# A nanobody against a Rothia PqqD family protein

The target is a PqqD family protein from Rothia.

Target sequence: MEKQIDPLYLRAEHTAFVYETDLDDSQEGSDKLYLANLLTSELLVLEGSGPVIWDLLDEPKTANTLMTQVAETFEVSVETVEGPVLSFLSSLENQGFVQH

Starting nanobody, numbered sequentially along the chain: QVQLVESGGGLVQAGGSLRLSCAASRRTGAILVMAWFRQAPGKEREFVAKILIGLDRTTYGDSVKGRFTISRDKGKNTVYLQMDSLKPEDTAVYYCAARPVRFFFYSSDEYDYWGQGTQVTVSS

Folding the sequences together gives this model.
């Protein structure tokens, strides 16, 4: 039976993270975000637009709200980011970093 | 497809200030990082400053920390470099550079787009 409500996505409770720019202010090319699932010890490195999308999940959001905010941030159409945002949410949920 | 145009360079006395601008045109495609580099005659290109567009986090080269400030206008494709307490060793051609967004893939540390550069000359 399909769900008919728009679930809120949020960062998983036992996730630690650090932006690389907070660790070392001398690195010219680094824009990484390091994630750790403290329950499973799983580690993930986000690059490119991933850190921005993670930053936007500082509050729970529906996928549609997240897509709109990502599109606004990068000044592109929602259609451009729909696939990438849904793929991001699915991938991080499968790895235990995002839930809904 | 981003074109970058720097402006605001010129001649200034030591201790003075200049503000460089970098306007990005052809707003097809998103920009993840805007940065400033500089190159003096006979020297390698040197990192000056960067700003991560979506995060608005900034990083500075050691030689300019505390004197230079990178910033941008919200909703504009323009980045600024405020250069204060200028020294003769800051004399260089300053280049604006941009790294595009690459969704959900490892990004290169390379900058794909570069401006033509603007000359800054600091006299003693």
């Amino acid at each position: 039976m399909e769900k008919q409500i728009d679930p809120l996505y949020l960062r998983a409770e036992h996730t630690a993270f650090v932006y690389e720019t907070d660790l070392d202010d001398s690195q010219e090319g680094s824009d990484k975000l390091y994630l750790a699932n403290l329950l499973t010890s799983e580690l993930l490195v986000l690059e490119g637009s991933g850190p921005v999308i993670w930053d936007l999940l500082d509050e729970p959001k529906t996928a549609n709200t997240l897509m709109t905010q990502v599109a606004e941030t990068f000044e592109v159409s929602v259609e451009t980011v729909e696939g990438p945002v849904l793929s991001f949410l699915s991938s991080l949920e499968n790895q235990g970093f995002v839930q809904h | 497809q981003v074109q970058l145009v720097e402006s605001g360079g010129g001649l200034v006395q030591a201790g003075g200030s200049l503000r460089l601008s970098c306007a990005a045109s052809r707003r097809t495609g998103a920009i993840l990082v805007m940065a400033w580099f500089r190159q003096a005659p006979g020297k390698e290109r040197e990192f000056v400053a960067k700003i991560l567009i979506g995060l608005d986090r900034t990083t500075y080269g050691d030689s300019v920390k505390g004197r230079f400030t990178i910033s941008r206008d919200k909703g504009k494709n323009t980045v600024y470099l405020q250069m204060d307490s200028l020294k003769p060793e800051d004399t260089a051609v300053y280049y604006c550079a941009a790294r595009p967004v690459r969704f959900f893939f490892y990004s290169s540390d390379e900058y794909d787009y570069w401006g033509q550069g603007t000359q800054v000359t600091v006299s003693s």

Everything said here about structures and binding is computed, with nothing measured.

## The edges of CDR3 and CDR2

Round 1 makes the swap V101A in CDR3, where the valine rests against the target's F74. Predicted binding is essentially unchanged, and the starting design remains the reference. Alanine makes no lasting contact, which suggests that the valine contributes little here.

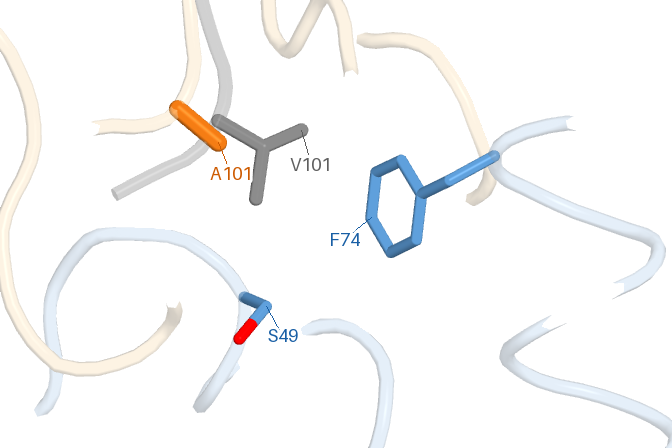
V101A near target S49 and F74, with the old side chain in gray, the new one in orange and target residues in blue. Dashes in these pictures mark polar contacts in a single prediction; the text follows the consensus of the predictions, so the two can differ.

Round 2 tries L55S/S107Y. The CDR2 leucine lies against target Y19, P51, V52 and D55, while S107 in CDR3 hydrogen-bonds through its backbone to target E47. The pair is predicted to weaken binding severely, and no reliable complex emerges. Stripping a hydrophobic contact and crowding in a tyrosine are both plausible causes, and we cannot separate them.

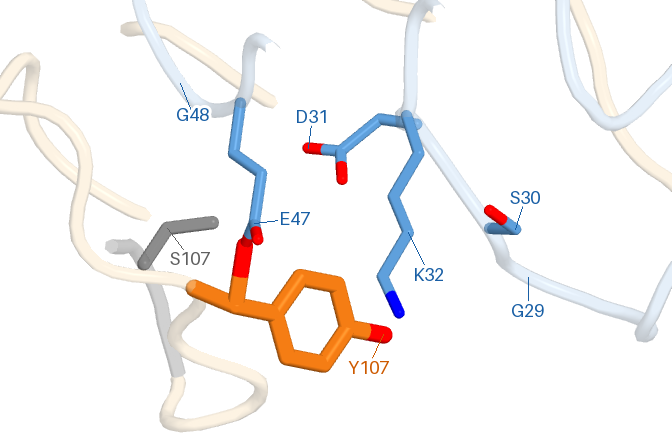
S107Y beside target residues G29 to K32, E47 and G48.

## The target's acidic loop and the CDR3 tip

Round 3 is K50D in CDR2. The lysine lies along target E28 and hydrogen-bonds to its backbone. This variant is a better predicted binder and becomes the reference. The aspartate hydrogen-bonds to both the side chain and the backbone of target S30. Nearby, binder L52 gains target S30 and V52, and binder T59 reaches G29, although L55 lets go of Y19 and P51. An acid is a surprising fit beside an acidic loop, but a short hydrogen-bond acceptor probably lets that loop settle differently against CDR2.

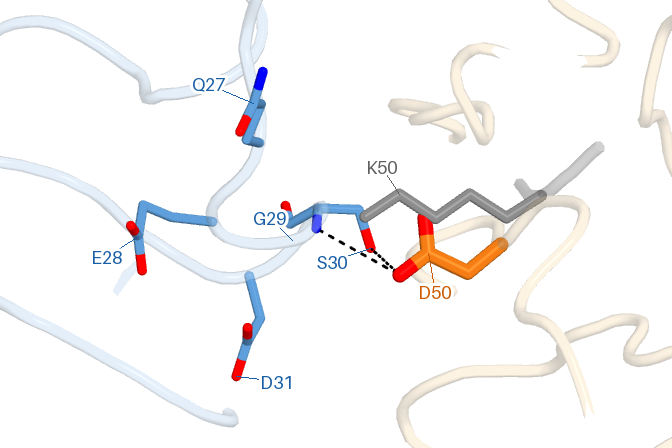
K50D beside the target loop from Q27 to D31.

In round 4, F103I replaces a CDR3 ring that sits among target S49, V70, F74, V81 and P84. The modelled interaction is about as strong as before, so the reference stands. Isoleucine finds no stable contact, but binder F104 picks up target F74, L32 gains S49 and L55 regains P51, perhaps making up the loss.

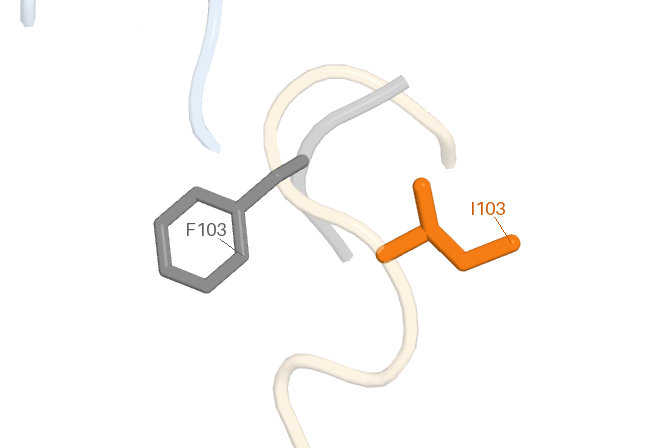
F103I, with the old binder overlaid on the new pose and no target residue near enough to show.

Round 5 combines D50L/T58V. The aspartate holds target S30, and the threonine only grazes target T21 and S30. The pair comes out level in the prediction and is not kept. Leucine leans on target E28, as do framework residues F37 and F47, while binder R57 loses its hydrogen bond to T21. The loop seems to accept nonpolar packing as an alternative to the S30 hydrogen bonds.

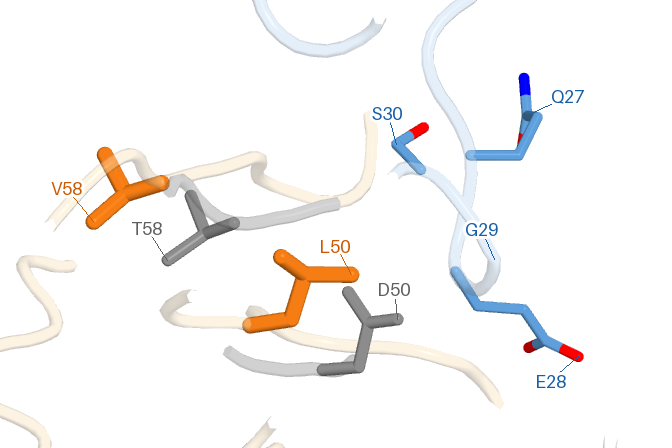
D50L/T58V beside target Q27, E28, G29 and S30.

Round 6 puts F103L into the hydrophobic patch around target V70, F74, V81 and P84. Affinity is expected to fall sharply, with no trustworthy pose. Since isoleucine was tolerated on this same reference, shape probably matters as well as hydrophobicity.

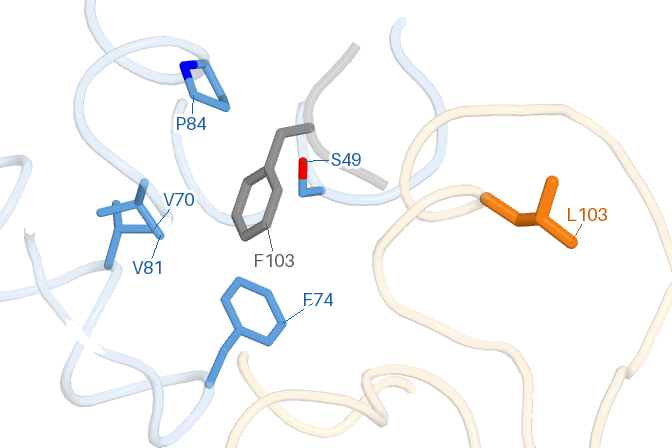
F103L overlaid on the earlier pose, among target S49, V70, F74, V81 and P84.

## Across the three CDRs

Round 7, R27H, changes a CDR1 residue with no persistent target contact. Predicted binding hardly moves, and the reference stays. Histidine makes no contact either. A salt bridge from binder D109 to target K32 disappears, apparently at little cost.

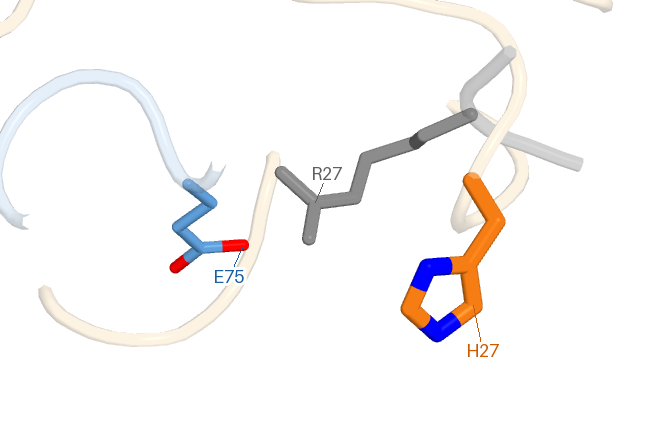
R27H near target E75.

Round 8 shortens a CDR2 side chain with L55V, where the leucine now touches target V52 and D55. The result is a much poorer predicted binder. Valine keeps both neighbors, and binder R57 even gains a salt bridge to target D55, while F103 loses V70 and the D109 bridge goes. These changes do not readily explain so large a drop, though leucine's extra reach may help seat the binder.

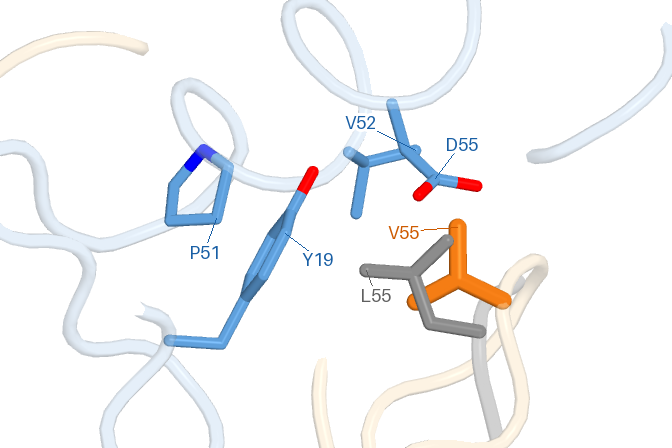
L55V facing target Y19, P51, V52 and D55.

Round 9 tests L32F in CDR1, where leucine fits against target G48 and F74. The modelled interaction gets far weaker, and the binder has no dependable placement. Packing against a glycine means lying close to the target's backbone, which probably leaves too little room for a ring.

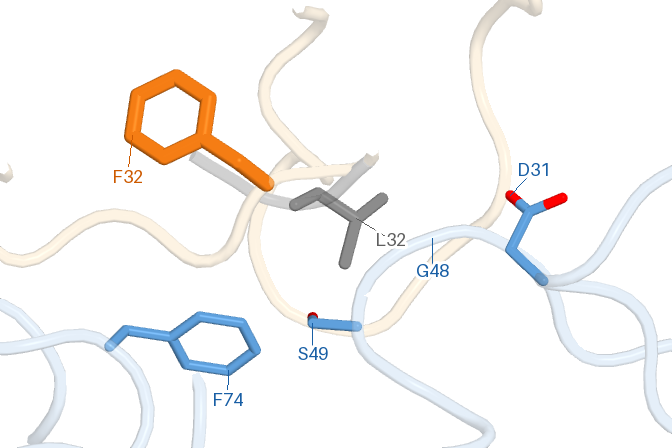
L32F overlaid on the earlier pose, near target D31, G48, S49 and F74.

Round 10 is R99V. This CDR3 arginine forms a salt bridge with target D31, while also lying near the positive charge of target K32. The swap is expected to reduce affinity greatly, and no convincing complex forms. The salt bridge is probably worth much more than any relief from repulsion.

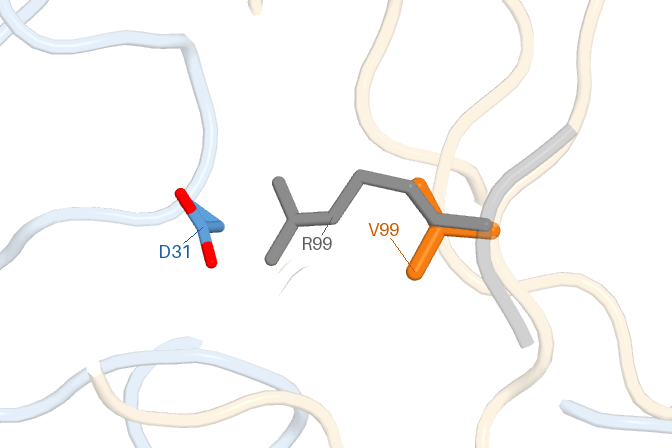
R99V overlaid on the earlier pose, near target D31.

## The CDR3 tip and the CDR2 arginine

In round 11, F104G removes a CDR3 ring that in the current reference only brushes target E47 and S49. The swap is predicted to strengthen binding, and it joins K50D in the reference. Glycine has no steady contact and the D109 bridge is lost, so the contacts do not explain the gain. Shedding an underused ring may free the loop to take a better shape.

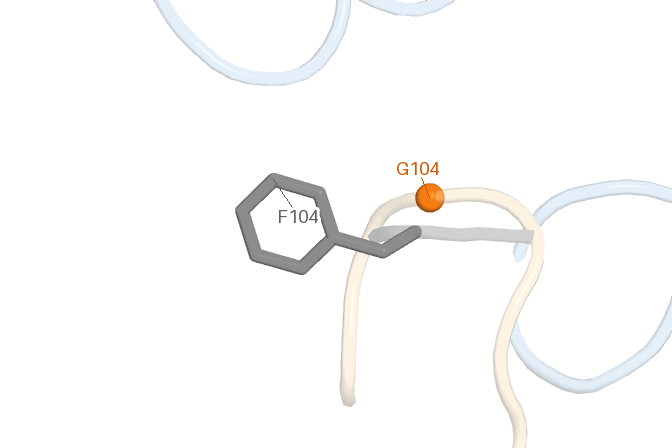
F104G, with no target residue within drawing distance.

Round 12 pairs I51V/F103L. Binder I51 just skims target S30, and F103 contacts target S49, F74, V81 and P84. The variant comes out far behind in the prediction. Neither new residue holds on to the target. Given round 6, the leucine is the likelier cause.

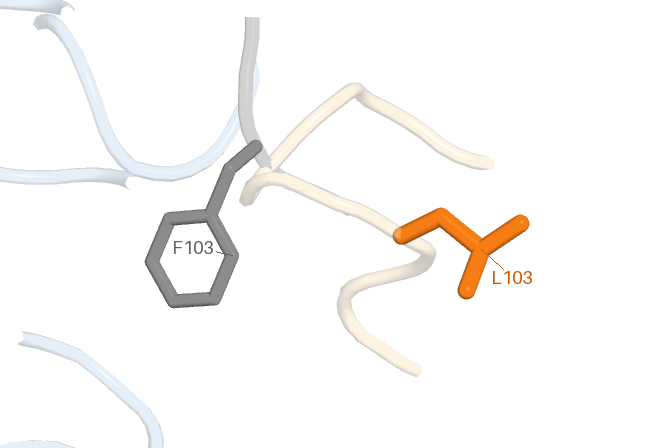
F103L, with the old binder overlaid on the new pose and no target residue close by.

Round 13 revisits F103I, now next to G104, with the ring starting from those same contacts. This time it is a poorer predicted binder and is set aside. Isoleucine keeps target F74, V81 and P84 but loses S49. It may fill the patch less well, and binder F104 is no longer there to compensate.

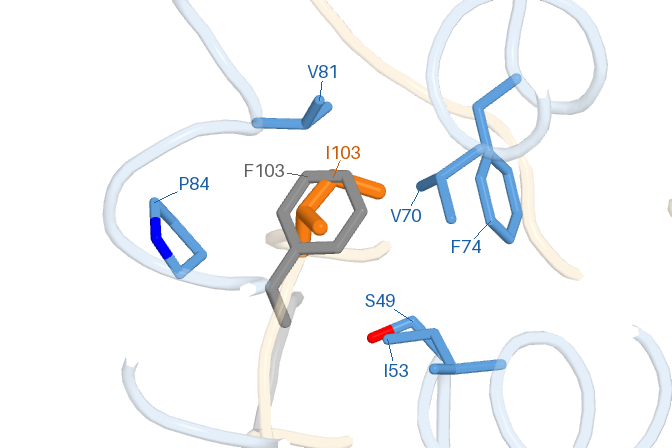
F103I among target S49, I53, V70, F74, V81 and P84.

Round 14 makes R57K in CDR2. The arginine lies on target Y19 and T21, hydrogen-bonds to T21 and forms a salt bridge with D22. The swap is predicted to weaken binding substantially. Lysine retains the packing and the salt bridge but loses the hydrogen bond. That bond also vanished in round 5 without a net penalty, so the broad, flat guanidinium group may matter for its overall fit too.

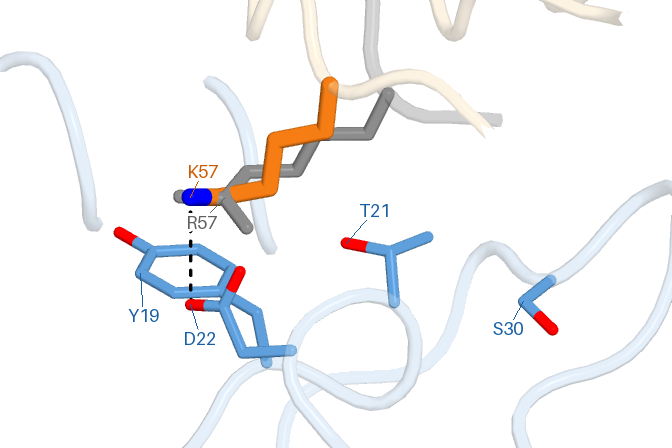
R57K beside target Y19, T21, D22 and S30.

Round 15 tries F103L alone on the G104 reference, replacing the ring that touches target S49, F74, V81 and P84. The modelled interaction again gets much weaker, with no credible pose. This leucine is therefore enough to account for round 12.

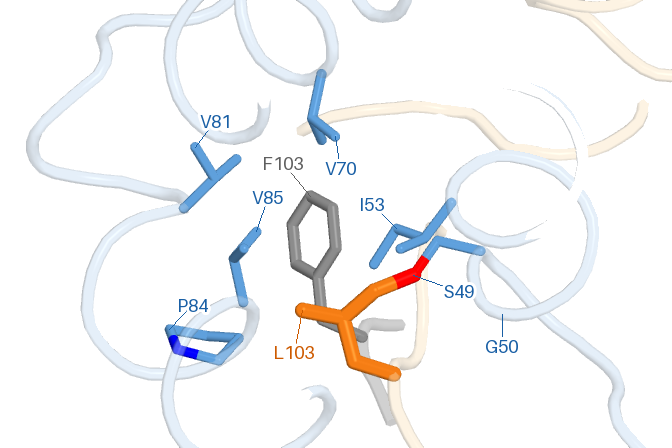
F103L near target S49, G50, I53, V70, V81, P84 and V85.

## CDR1 and CDR3 around the target's F74

Round 16 combines V33I/F103L. The CDR1 valine makes glancing contact with target S30, and F103 occupies its usual patch. A large reduction in affinity is expected. I33 reaches target D31, but L103 keeps only P84. The added CDR1 contact apparently cannot offset leucine's poor fit.

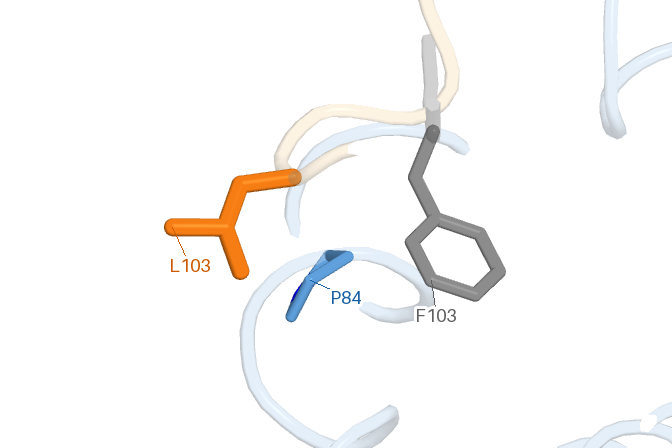
F103L near target P84, with the old binder overlaid on the new pose.

Round 17 is A30G/F103I. Both old residues touch target F74, the alanine from CDR1 and the phenylalanine from CDR3, where it also meets S49, V81 and P84. The pair comes out ahead in the prediction and becomes the reference. G30 only grazes target F74 and V76, while I103 nestles among V70, F74, V81, P84 and V85, and binder I53 gains F74. F103I alone lost ground on the same reference, so removing the alanine's methyl group may let the isoleucine seat more deeply. A30G is not tested by itself.

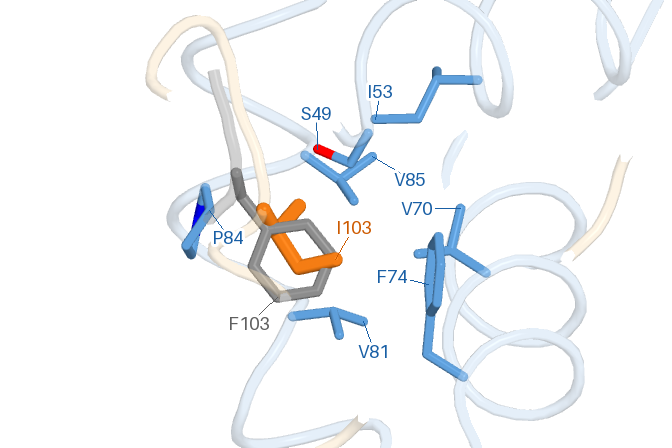
F103I among target S49, I53, V70, F74, V81, P84 and V85.

Round 18 tries V101T/S107N, where the valine rests on target F74 and the serine on target E47. Predicted binding weakens dramatically. The pose shifts, T101 loses its contact and N107 scarcely reaches E47. Binder L55 also comes away from Y19 and P51, and framework N77 loses a hydrogen bond to target E75. A hydroxyl beside F74 or extra bulk beside E47 could be responsible. The tolerance of V101A hints at the latter, but that was on a different reference.

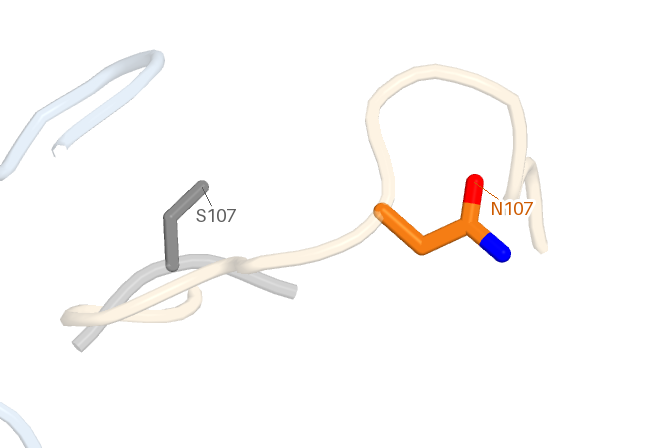
S107N, with the old binder overlaid on the new pose and no target residue in range.

Round 19 makes L32I, at the leucine lying against target G48 and F74. It is a far poorer predicted binder. Isoleucine keeps both contacts and adds target S49, so lost contacts are not the explanation. Taken with L32F, this suggests a tight site that is sensitive to branching as well as bulk.

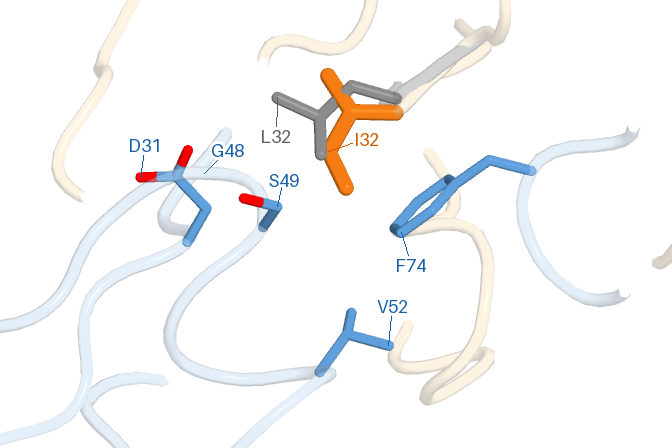
L32I near target D31, G48, S49, V52 and F74.

## The complex as a whole

The best design is the one from round 17, carrying A30G/K50D/F103I/F104G. It is a much better predicted binder than the starting nanobody, and its interface is modelled with confidence.

Final sequence: QVQLVESGGGLVQAGGSLRLSCAASRRTGGILVMAWFRQAPGKEREFVADILIGLDRTTYGDSVKGRFTISRDKGKNTVYLQMDSLKPEDTAVYYCAARPVRIGFYSSDEYDYWGQGTQVTVSS

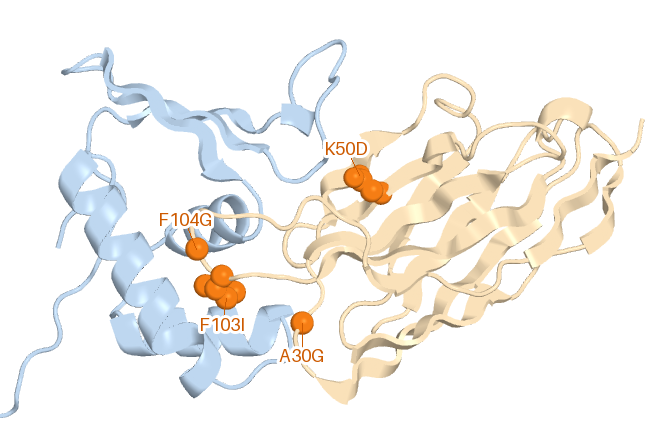
The final complex, with the target in pale blue, the binder in pale orange and the side chains that differ from the start as orange spheres.

The predictions favor a closely fitted hydrophobic side chain at binder position 103, in the patch formed by target V70, F74, V81, P84 and V85. Phenylalanine serves, and isoleucine does best when accompanied by glycines at 30 and 104. They also favor leucine at 32, against target G48 and F74, and at 55, against target Y19, P51, V52 and D55. In the final model, the backbones of binder R102 and G104 hydrogen-bond to target S49, and binder F105 covers target L44, L46, F88, S91 and L92, although no swap tests positions 102 or 105.

On the polar side, the predictions favor arginine at 57 for target T21 and D22, arginine at 99 for target D31, and aspartate over lysine at 50, facing target S30. Binder position 27 appears forgiving. The changes they argue against are leucine at 103, a ring or isoleucine at 32, a shorter side chain at 55, and replacing R57 or R99, even when the charge is kept at 57. Enlarging S107 is also suspect, though it is tried only alongside other swaps.